# Editing a nanobody against a HEPN domain protein

A glutamate on a helix of the target, a HEPN domain-containing protein from Cytophagales, lay where the nanobody's CDR loops converged. All effects on binding described here, like the structures themselves, came from computational prediction and were not measured at the bench.

Target sequence: MSGNVYTYMLLAEECLRDARYLLQNESYRSATVRAYYAYFDAVRALLATKNISSKSHSSIKMLFGEHFVQTGIFERADAKDFHKLFLLRQNSDYDADEEITELDAQDAVETASEFILQVEAYLRQTNFVS

Starting nanobody: QVQLQESGGGLVQAGGSLRLSCAASGFTFSGTSMGWYRQAPGKEREFVAWIFKDGPIIYADSVKGRFTISRDNAKNTVYLQMNSLKPEDTAVYYCARIWMDIDYYFLYWGQGTQVTVSS

Structure prediction before any mutation:
């Protein structure tokens, strides 16, 4: 049993729940940031199944690609989605004059939600969670 | 100032029960997800139980059916009722809450309370 897998999925779910609340309350910039971290923590849960951890965003992206996408466990589209969410987060952090639209925030939350469902299914299939 | 104070630990024989409490202060208790982790000597801290601020509860497989998490928002307290205790449950039990620093969510930990289950 890996306690880090549970913790990362817990944090991913906390972020996703907050992203939905922020979206409902028209806080689109904040919803997008929460959606990114929901995705990011779900990737960290996957890496924890292989006893891999990192705090670096670029390392996490590379390791996800190497261990879960190039192996065929997850699709290339999942790596592309991760990168898209990362760019949206960067824009909300560094380019405050650029507006985050409702459509951007809706897409970010849906993308993170769909990915978390895929990660939960994988973790259950491989007996890391029940 | 945020404070989490665990209590209720102690020595108990296998098959026995204990109820842990975590008194919380310094934050909006009802708006915060909380739970319990434990750490046995020489092992990593591991998840035990979690209650989300909006109500859902999850448990580690090793404690399902034996442990029950609950919260009392009026008393700013989260509880862990531990039944059918086994020597494998021997650990320091930590209360935990969601914490956000800028954009990052972390777990904030209490000091811990020792639970020792003798065979």
């Amino acid at each position: 049993m890996s306690g880090n897998v549970y913790t990362y999925m817990l944090l991913a779910e906390e972020c996703l729940r907050d992203a939905r609340y922020l979206l409902q309350n028209e806080s689109y910039r904040s919803a997008t940031v929460r959606a990114y971290y929901a995705y990011f923590d779900a990737v960290r849960a996957l890496l924890a199944t292989k006893n891999i951890s990192s705090k670096s965003h670029s390392s996490i992206k590379m390791l996800f690609g190497e261990h879960f996408v190039q192996t065929g466990i997850f699709e290339r589209a999942d790596a592309k989605d991760f990168h898209k969410l990362f760019l949206l987060r960067q824009n909300s952090d560094y380019d405050a004059d650029e507006e985050i639209t409702e459509l951007d925030a809706q897409d970010a939350v849906e993308t993170a939600s769909e990915f978390i469902l895929q990660v939960e299914a994988y973790l259950r299939q491989t007996n890391f969670v029940s | 100032q945020v404070q989490l104070q665990e209590s209720g630990g102690g020595l108990v024989q296998a098959g026995g029960s204990l109820r842990l409490s975590c008194a919380a202060s310094g934050f909006t208790f009802s708006g915060t997800s909380m739970g319990w982790y434990r750490q046995a000597p020489g092992k990593e801290r591991e998840f035990v139980a979690w209650i989300f601020k909006d109500g859902p509860i999850i448990y580690a497989d090793s404690v399902k059916g034996r442990f029950t998490i609950s919260r009392d928002n009026a008393k700013n307290t989260v509880y862990l009722q531990m039944n059918s205790l086994k020597p494998e449950d021997t650990a320091v039990y930590y209360c935990a809450r969601i914490w956000m620093d800028i954009d990052y969510y972390f777990l904030y930990w209490g000091q811990g309370t020792q639970v020792t289950v003798s065979s």

Numbering is sequential along each chain and follows no antibody scheme. The glutamate, target E14, formed hydrogen bonds with binder S33 and W50. Nearby, target R17 paired with binder D54, and target D18 with binder K53 and Y105. The nanobody framework rested against target Y6 and T7, while CDR3 reached target R34 and Y37. This design was the first baseline, the running best from which each candidate was made.

## Y104→A/Y105→T

The CDR3 edits Y104→A/Y105→T lowered predicted affinity and were dropped. Alanine gave up the contact of Y104 with target Y37. Threonine touched target L11 and C15 but lost the packing on E14 and the hydrogen bond to D18. The backbone hydrogen bond between binder D103 and target R34 also disappeared. Either shortened side chain could have been responsible.

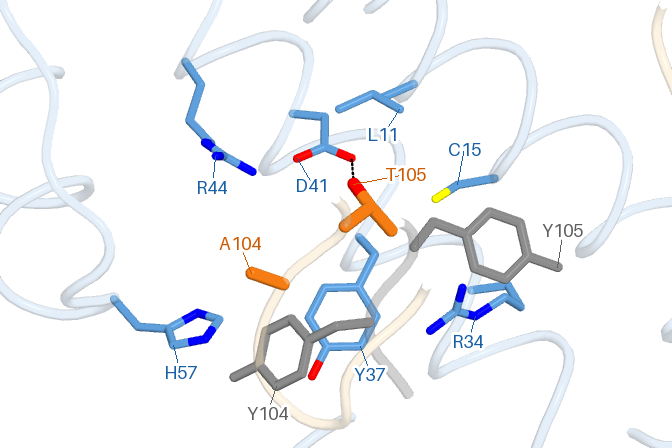
Y104→A/Y105→T near target L11, C15, R34 and Y37, with old side chains gray, new ones orange and target residues blue. Throughout, dashed lines are the polar contacts of just the one model drawn; only those that persist from model to model count as bonds in the text.

## I57→T

With I57→T in CDR2, the modelled interaction was essentially unchanged. Neither side chain made steady contact with the target, which probably explained the tolerance. The baseline kept I57.

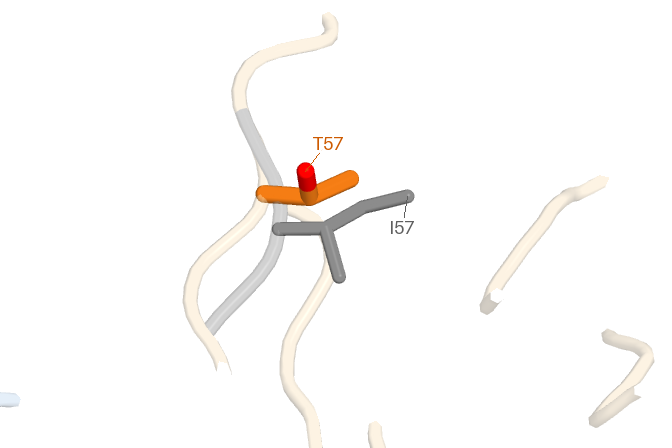
I57→T, with no target residue close enough to draw.

## D54→I/L107→V

Together, D54→I/L107→V were predicted to destabilize the complex severely. D54 in CDR2 had formed a salt bridge with target R17, and L107 in CDR3 had rested on target T7 and L11. Losing the charge or shortening the hydrophobic contact might have mattered, but the candidate could not be placed reliably and was discarded.

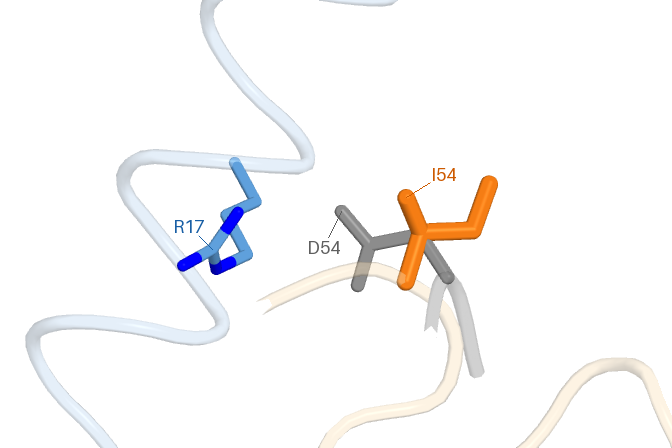
D54→I beside target R17.

## F52→W

Predicted affinity held about level after F52→W in CDR2. The larger ring covered the same target residues: L10, E13, E14 and R17. Binder F47 gained contact with target L10 and binder Y104 with target F40, while binder W50 lost its hydrogen bond to E14. These changes may have cancelled out, and the baseline stayed as it was.

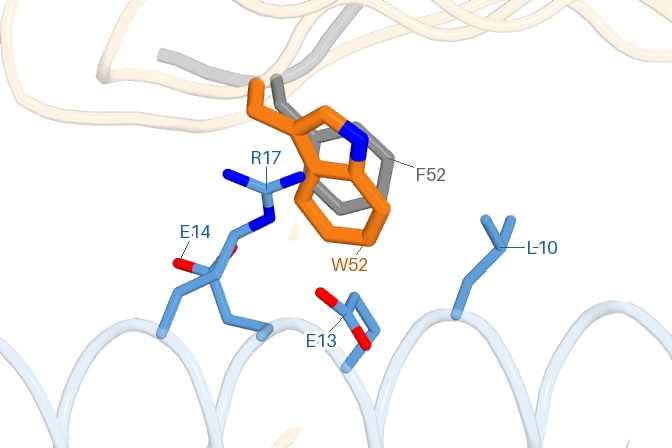
F52→W against target L10, E13, E14 and R17.

## I58→Y

The CDR2 edit I58→Y made the nanobody far less likely to bind, by the model. Isoleucine had only grazed target L10, and tyrosine yielded no dependable arrangement of the complex. Perhaps the ring lacked room, though the contacts did not establish a cause. I58 stayed.

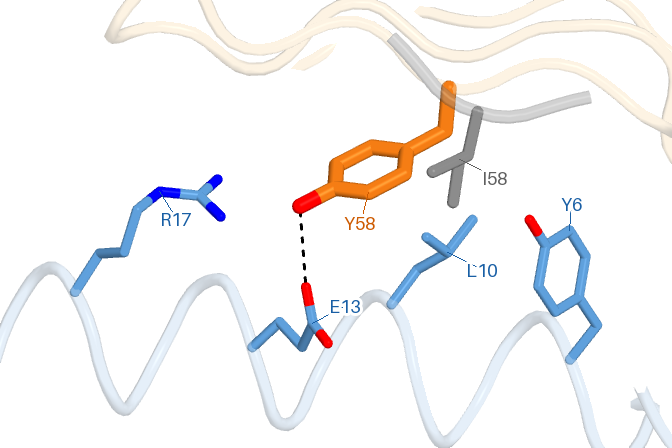
I58→Y near target Y6, L10, E13 and R17.

## L107→Y

The modelled interaction became much weaker with L107→Y, and the edit was rejected. Where leucine had lain against target T7 and L11, tyrosine merely brushed T7, and the nanobody shifted. New contacts formed elsewhere, but target E14 lost its contacts with binder W50 and I98, and target R34 its hydrogen bond with binder D103. The ring was probably too bulky for the original fit.

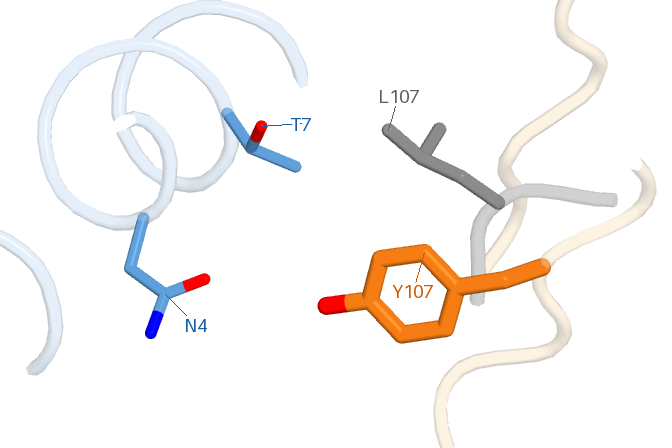
L107→Y near target N4 and T7, with the old binder laid onto the new pose.

## S33→G/D103→P

Predicted affinity fell sharply with S33→G/D103→P, so neither edit was kept. S33 in CDR1 had hydrogen-bonded to target E14, while D103 in CDR3 had touched target V33 and Y37 and made the backbone bond with R34. Glycine lacks the hydroxyl and proline restricts the backbone, so either could have hurt. The candidate's placement was too uncertain to interpret.

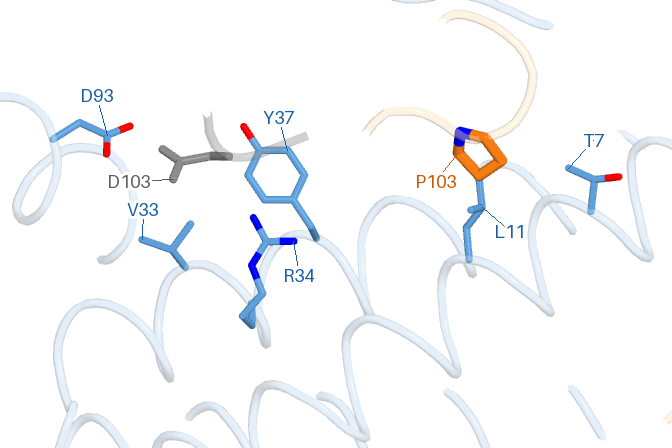
D103→P near target V33, R34 and Y37, with the candidate laid onto the earlier design's pose.

## F52→W/F106→Y

The pair F52→W/F106→Y was predicted to destabilize the complex and was set aside. W52 kept target L10, E13 and R17 but no longer lay on E14, which also lost its hydrogen bond to binder W50. In CDR3, F106 had no steady partner, and tyrosine only skimmed target L11. Since F52→W alone had been neutral, the cost probably came from Y106 or the combination.

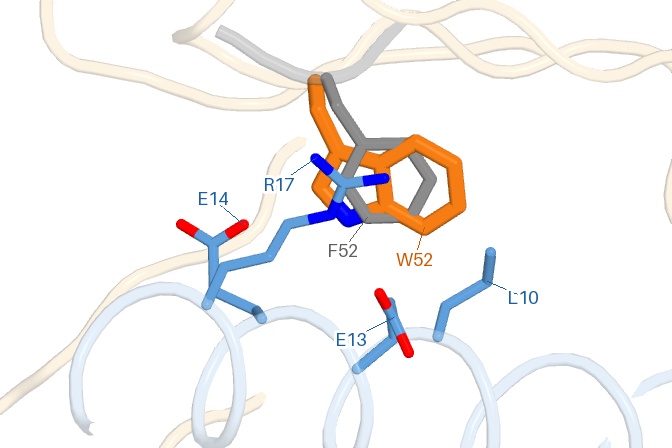
F52→W with target L10, E13, E14 and R17.

## W50→L

By the model, W50→L in CDR2 left binding much less likely. Tryptophan had covered target L10 while donating a hydrogen bond to E14. Leucine, hydrophobic but smaller and without a side-chain donor, gave no trustworthy binding geometry. W50 was retained.

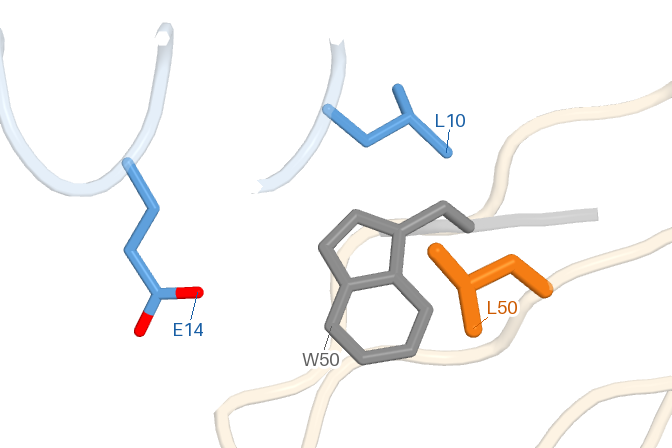
W50→L beside target L10 and E14.

## W50→N

W50→N caused a steep fall in predicted affinity and was discarded. Asparagine can donate a hydrogen bond, yet the nanobody again had no reliable position. Taken with the leucine result, this suggested that the broad ring over target L10 mattered.

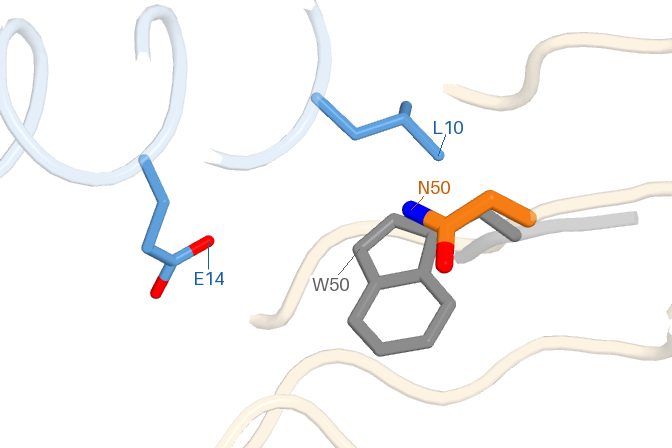
W50→N beside target L10 and E14.

## F52→W/Y104→E

Combining F52→W/Y104→E was predicted to stabilize the complex, and this candidate became the baseline. Like the tyrosine before it, E104 lay against target Y37, but it added a salt bridge to target R44 and a hydrogen bond to H57. W52 covered the same residues as F52. Framework Y37 and F47 of the binder gained contact with target L10, while binder W50 lost its bond to E14.

Because F52→W alone had changed little, the gain probably came from bringing a carboxylate to the target's arginine. Y104→E was never tried alone, however, so it may have needed W52.

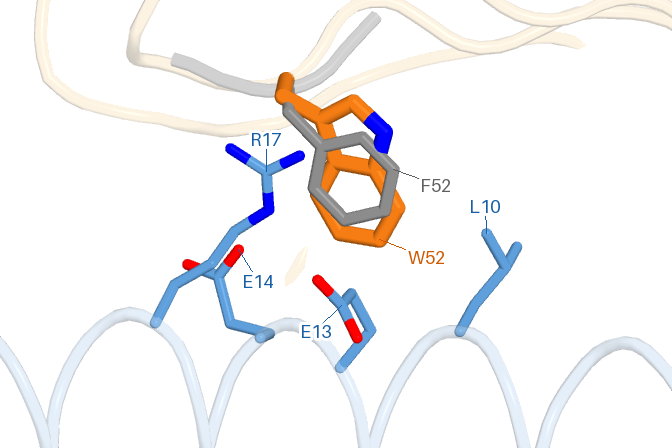
F52→W alongside target L10, E13, E14 and R17.

## S33→Y/Y105→R

Against the new baseline, S33→Y/Y105→R greatly weakened the modelled interaction and was dropped. S33 had bonded to target E14, and Y105 had nestled among target E14, C15, D18 and R34. No convincing pose emerged. A ring may have crowded the serine's place, or arginine may have been repelled by R34 despite the acids nearby.

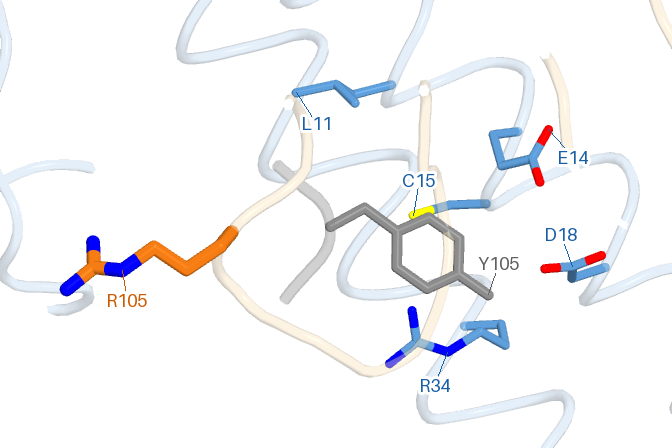
Y105→R near target E14, C15, D18 and R34, with the candidate laid onto the earlier design's pose.

## L107→M

L107→M left the nanobody about as likely to bind, by the model. Methionine kept leucine's contact with target T7 and also reached L10. A flexible chain apparently fitted where tyrosine had not, but the extra contact brought no clear benefit, and L107 stayed.

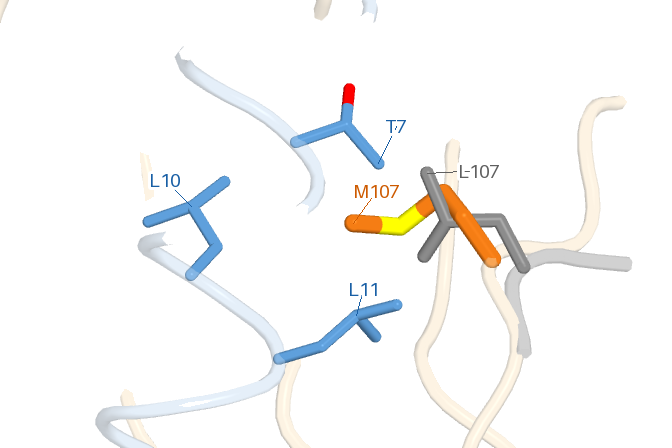
L107→M near target T7, L10 and L11.

## W50→K/Y105→I

A large drop in predicted affinity followed W50→K/Y105→I, and the baseline stood. The edits removed the ring over target L10 and the tyrosine bonded to target D18, leaving the nanobody's placement unresolved. Earlier W50 edits suggested that losing tryptophan could have sufficed, though I105 may have contributed.

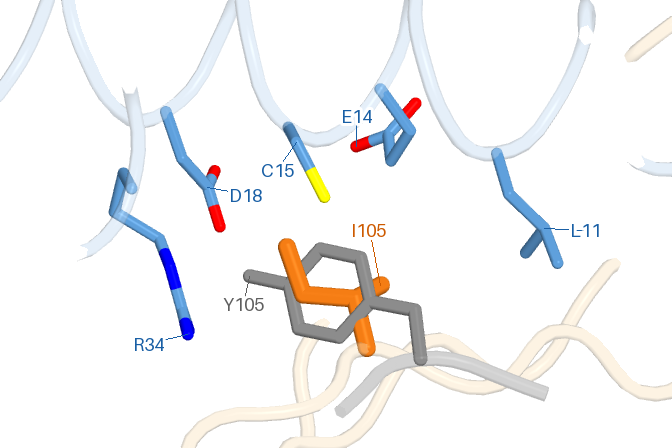
Y105→I among target L11, E14, C15, D18 and R34.

## M100→K

Predicted affinity rose with M100→K in CDR3, and the edit joined the baseline. Methionine had made no lasting target contact. Lysine lay along target E14 and formed salt bridges with E14 and D18. These acids sat one helical turn apart, an arrangement that probably suited a long, positively charged side chain.

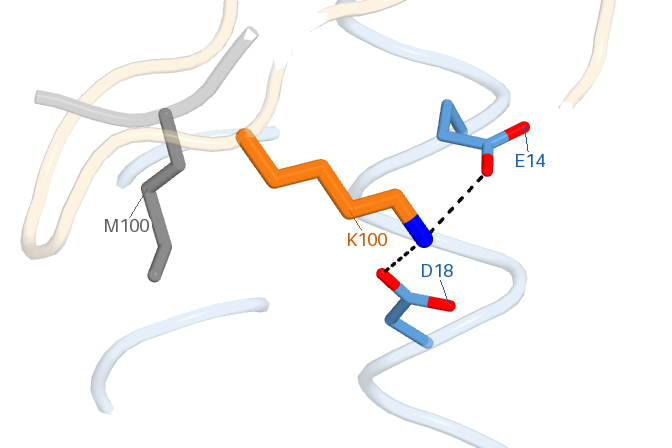
M100→K beside target E14 and D18.

## D103→F/Y105→F

The edits D103→F/Y105→F were predicted to destabilize the complex greatly and were not kept. F103 still touched target Y37 but lost the backbone bond with R34. F105 retained much of tyrosine's packing but, lacking the hydroxyl, lost the bond to target D18. A backbone bond between binder R45 and target G3 also vanished. Packing apparently could not replace these polar contacts, though neither edit was isolated.

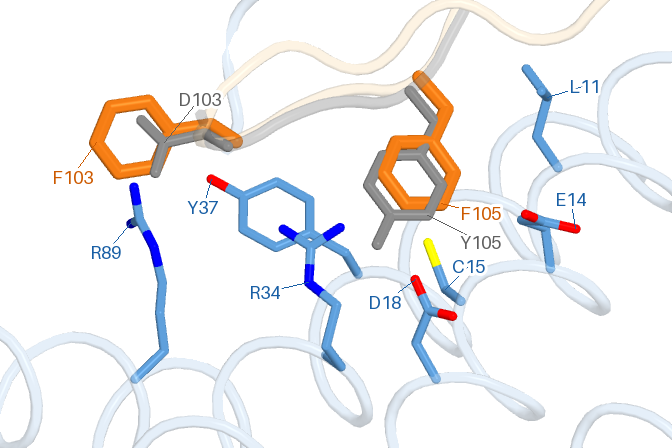
D103→F/Y105→F near target E14, C15, D18, R34 and Y37.

## K53→P

K53→P in CDR2 made little difference to predicted affinity, so K53 remained. Proline gave up salt bridges to target E14 and D18, and framework bonds to target S2 and G3 were lost. Meanwhile, binder W52 traded packing on E14 for a hydrogen bond, and binder I58 settled on target L10. Binder K100 may have made another lysine at these acids dispensable.

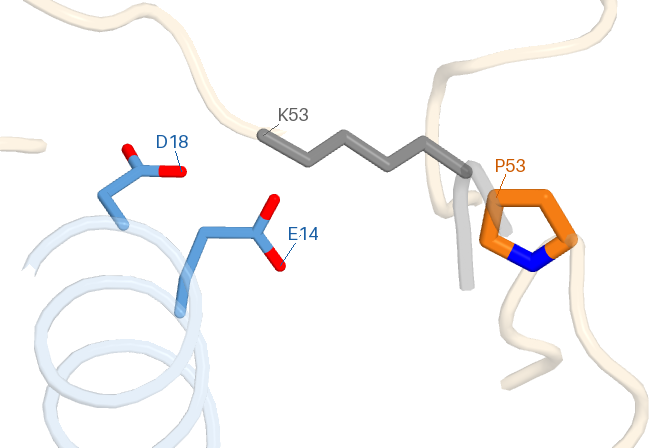
K53→P near target E14 and D18.

## The final design

The best design carried F52→W/M100→K/Y104→E. Its modelled interaction was much stronger than that of the starting nanobody, and its interface was predicted with confidence.

Final nanobody: QVQLQESGGGLVQAGGSLRLSCAASGFTFSGTSMGWYRQAPGKEREFVAWIWKDGPIIYADSVKGRFTISRDNAKNTVYLQMNSLKPEDTAVYYCARIWKDIDEYFLYWGQGTQVTVSS

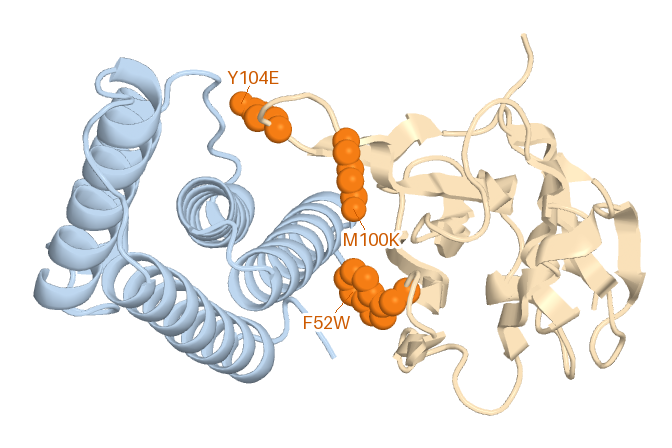
The final complex, with the target pale blue, the binder pale orange and the side chains of F52→W/M100→K/Y104→E as orange spheres.

## What this target wants from a binder

The predictions favored charges matched to each part of the site: lysine at binder position 100 for target E14 and D18, and glutamate at 104 for target R44. They also favored tryptophan at 50 over target L10, with either phenylalanine or tryptophan at 52. Binder S33, D54, D103 and Y105 appeared worth keeping for their polar contacts with target E14, R17, R34 and D18, respectively, although each was changed only alongside another edit.

Binder position 107 suited leucine or methionine, while threonine at 57 and proline at 53 were tolerated. The predictions argued against tyrosine at 58 or 107, against replacing W50, and against combinations that removed the hydroxyl-bearing ring of Y105.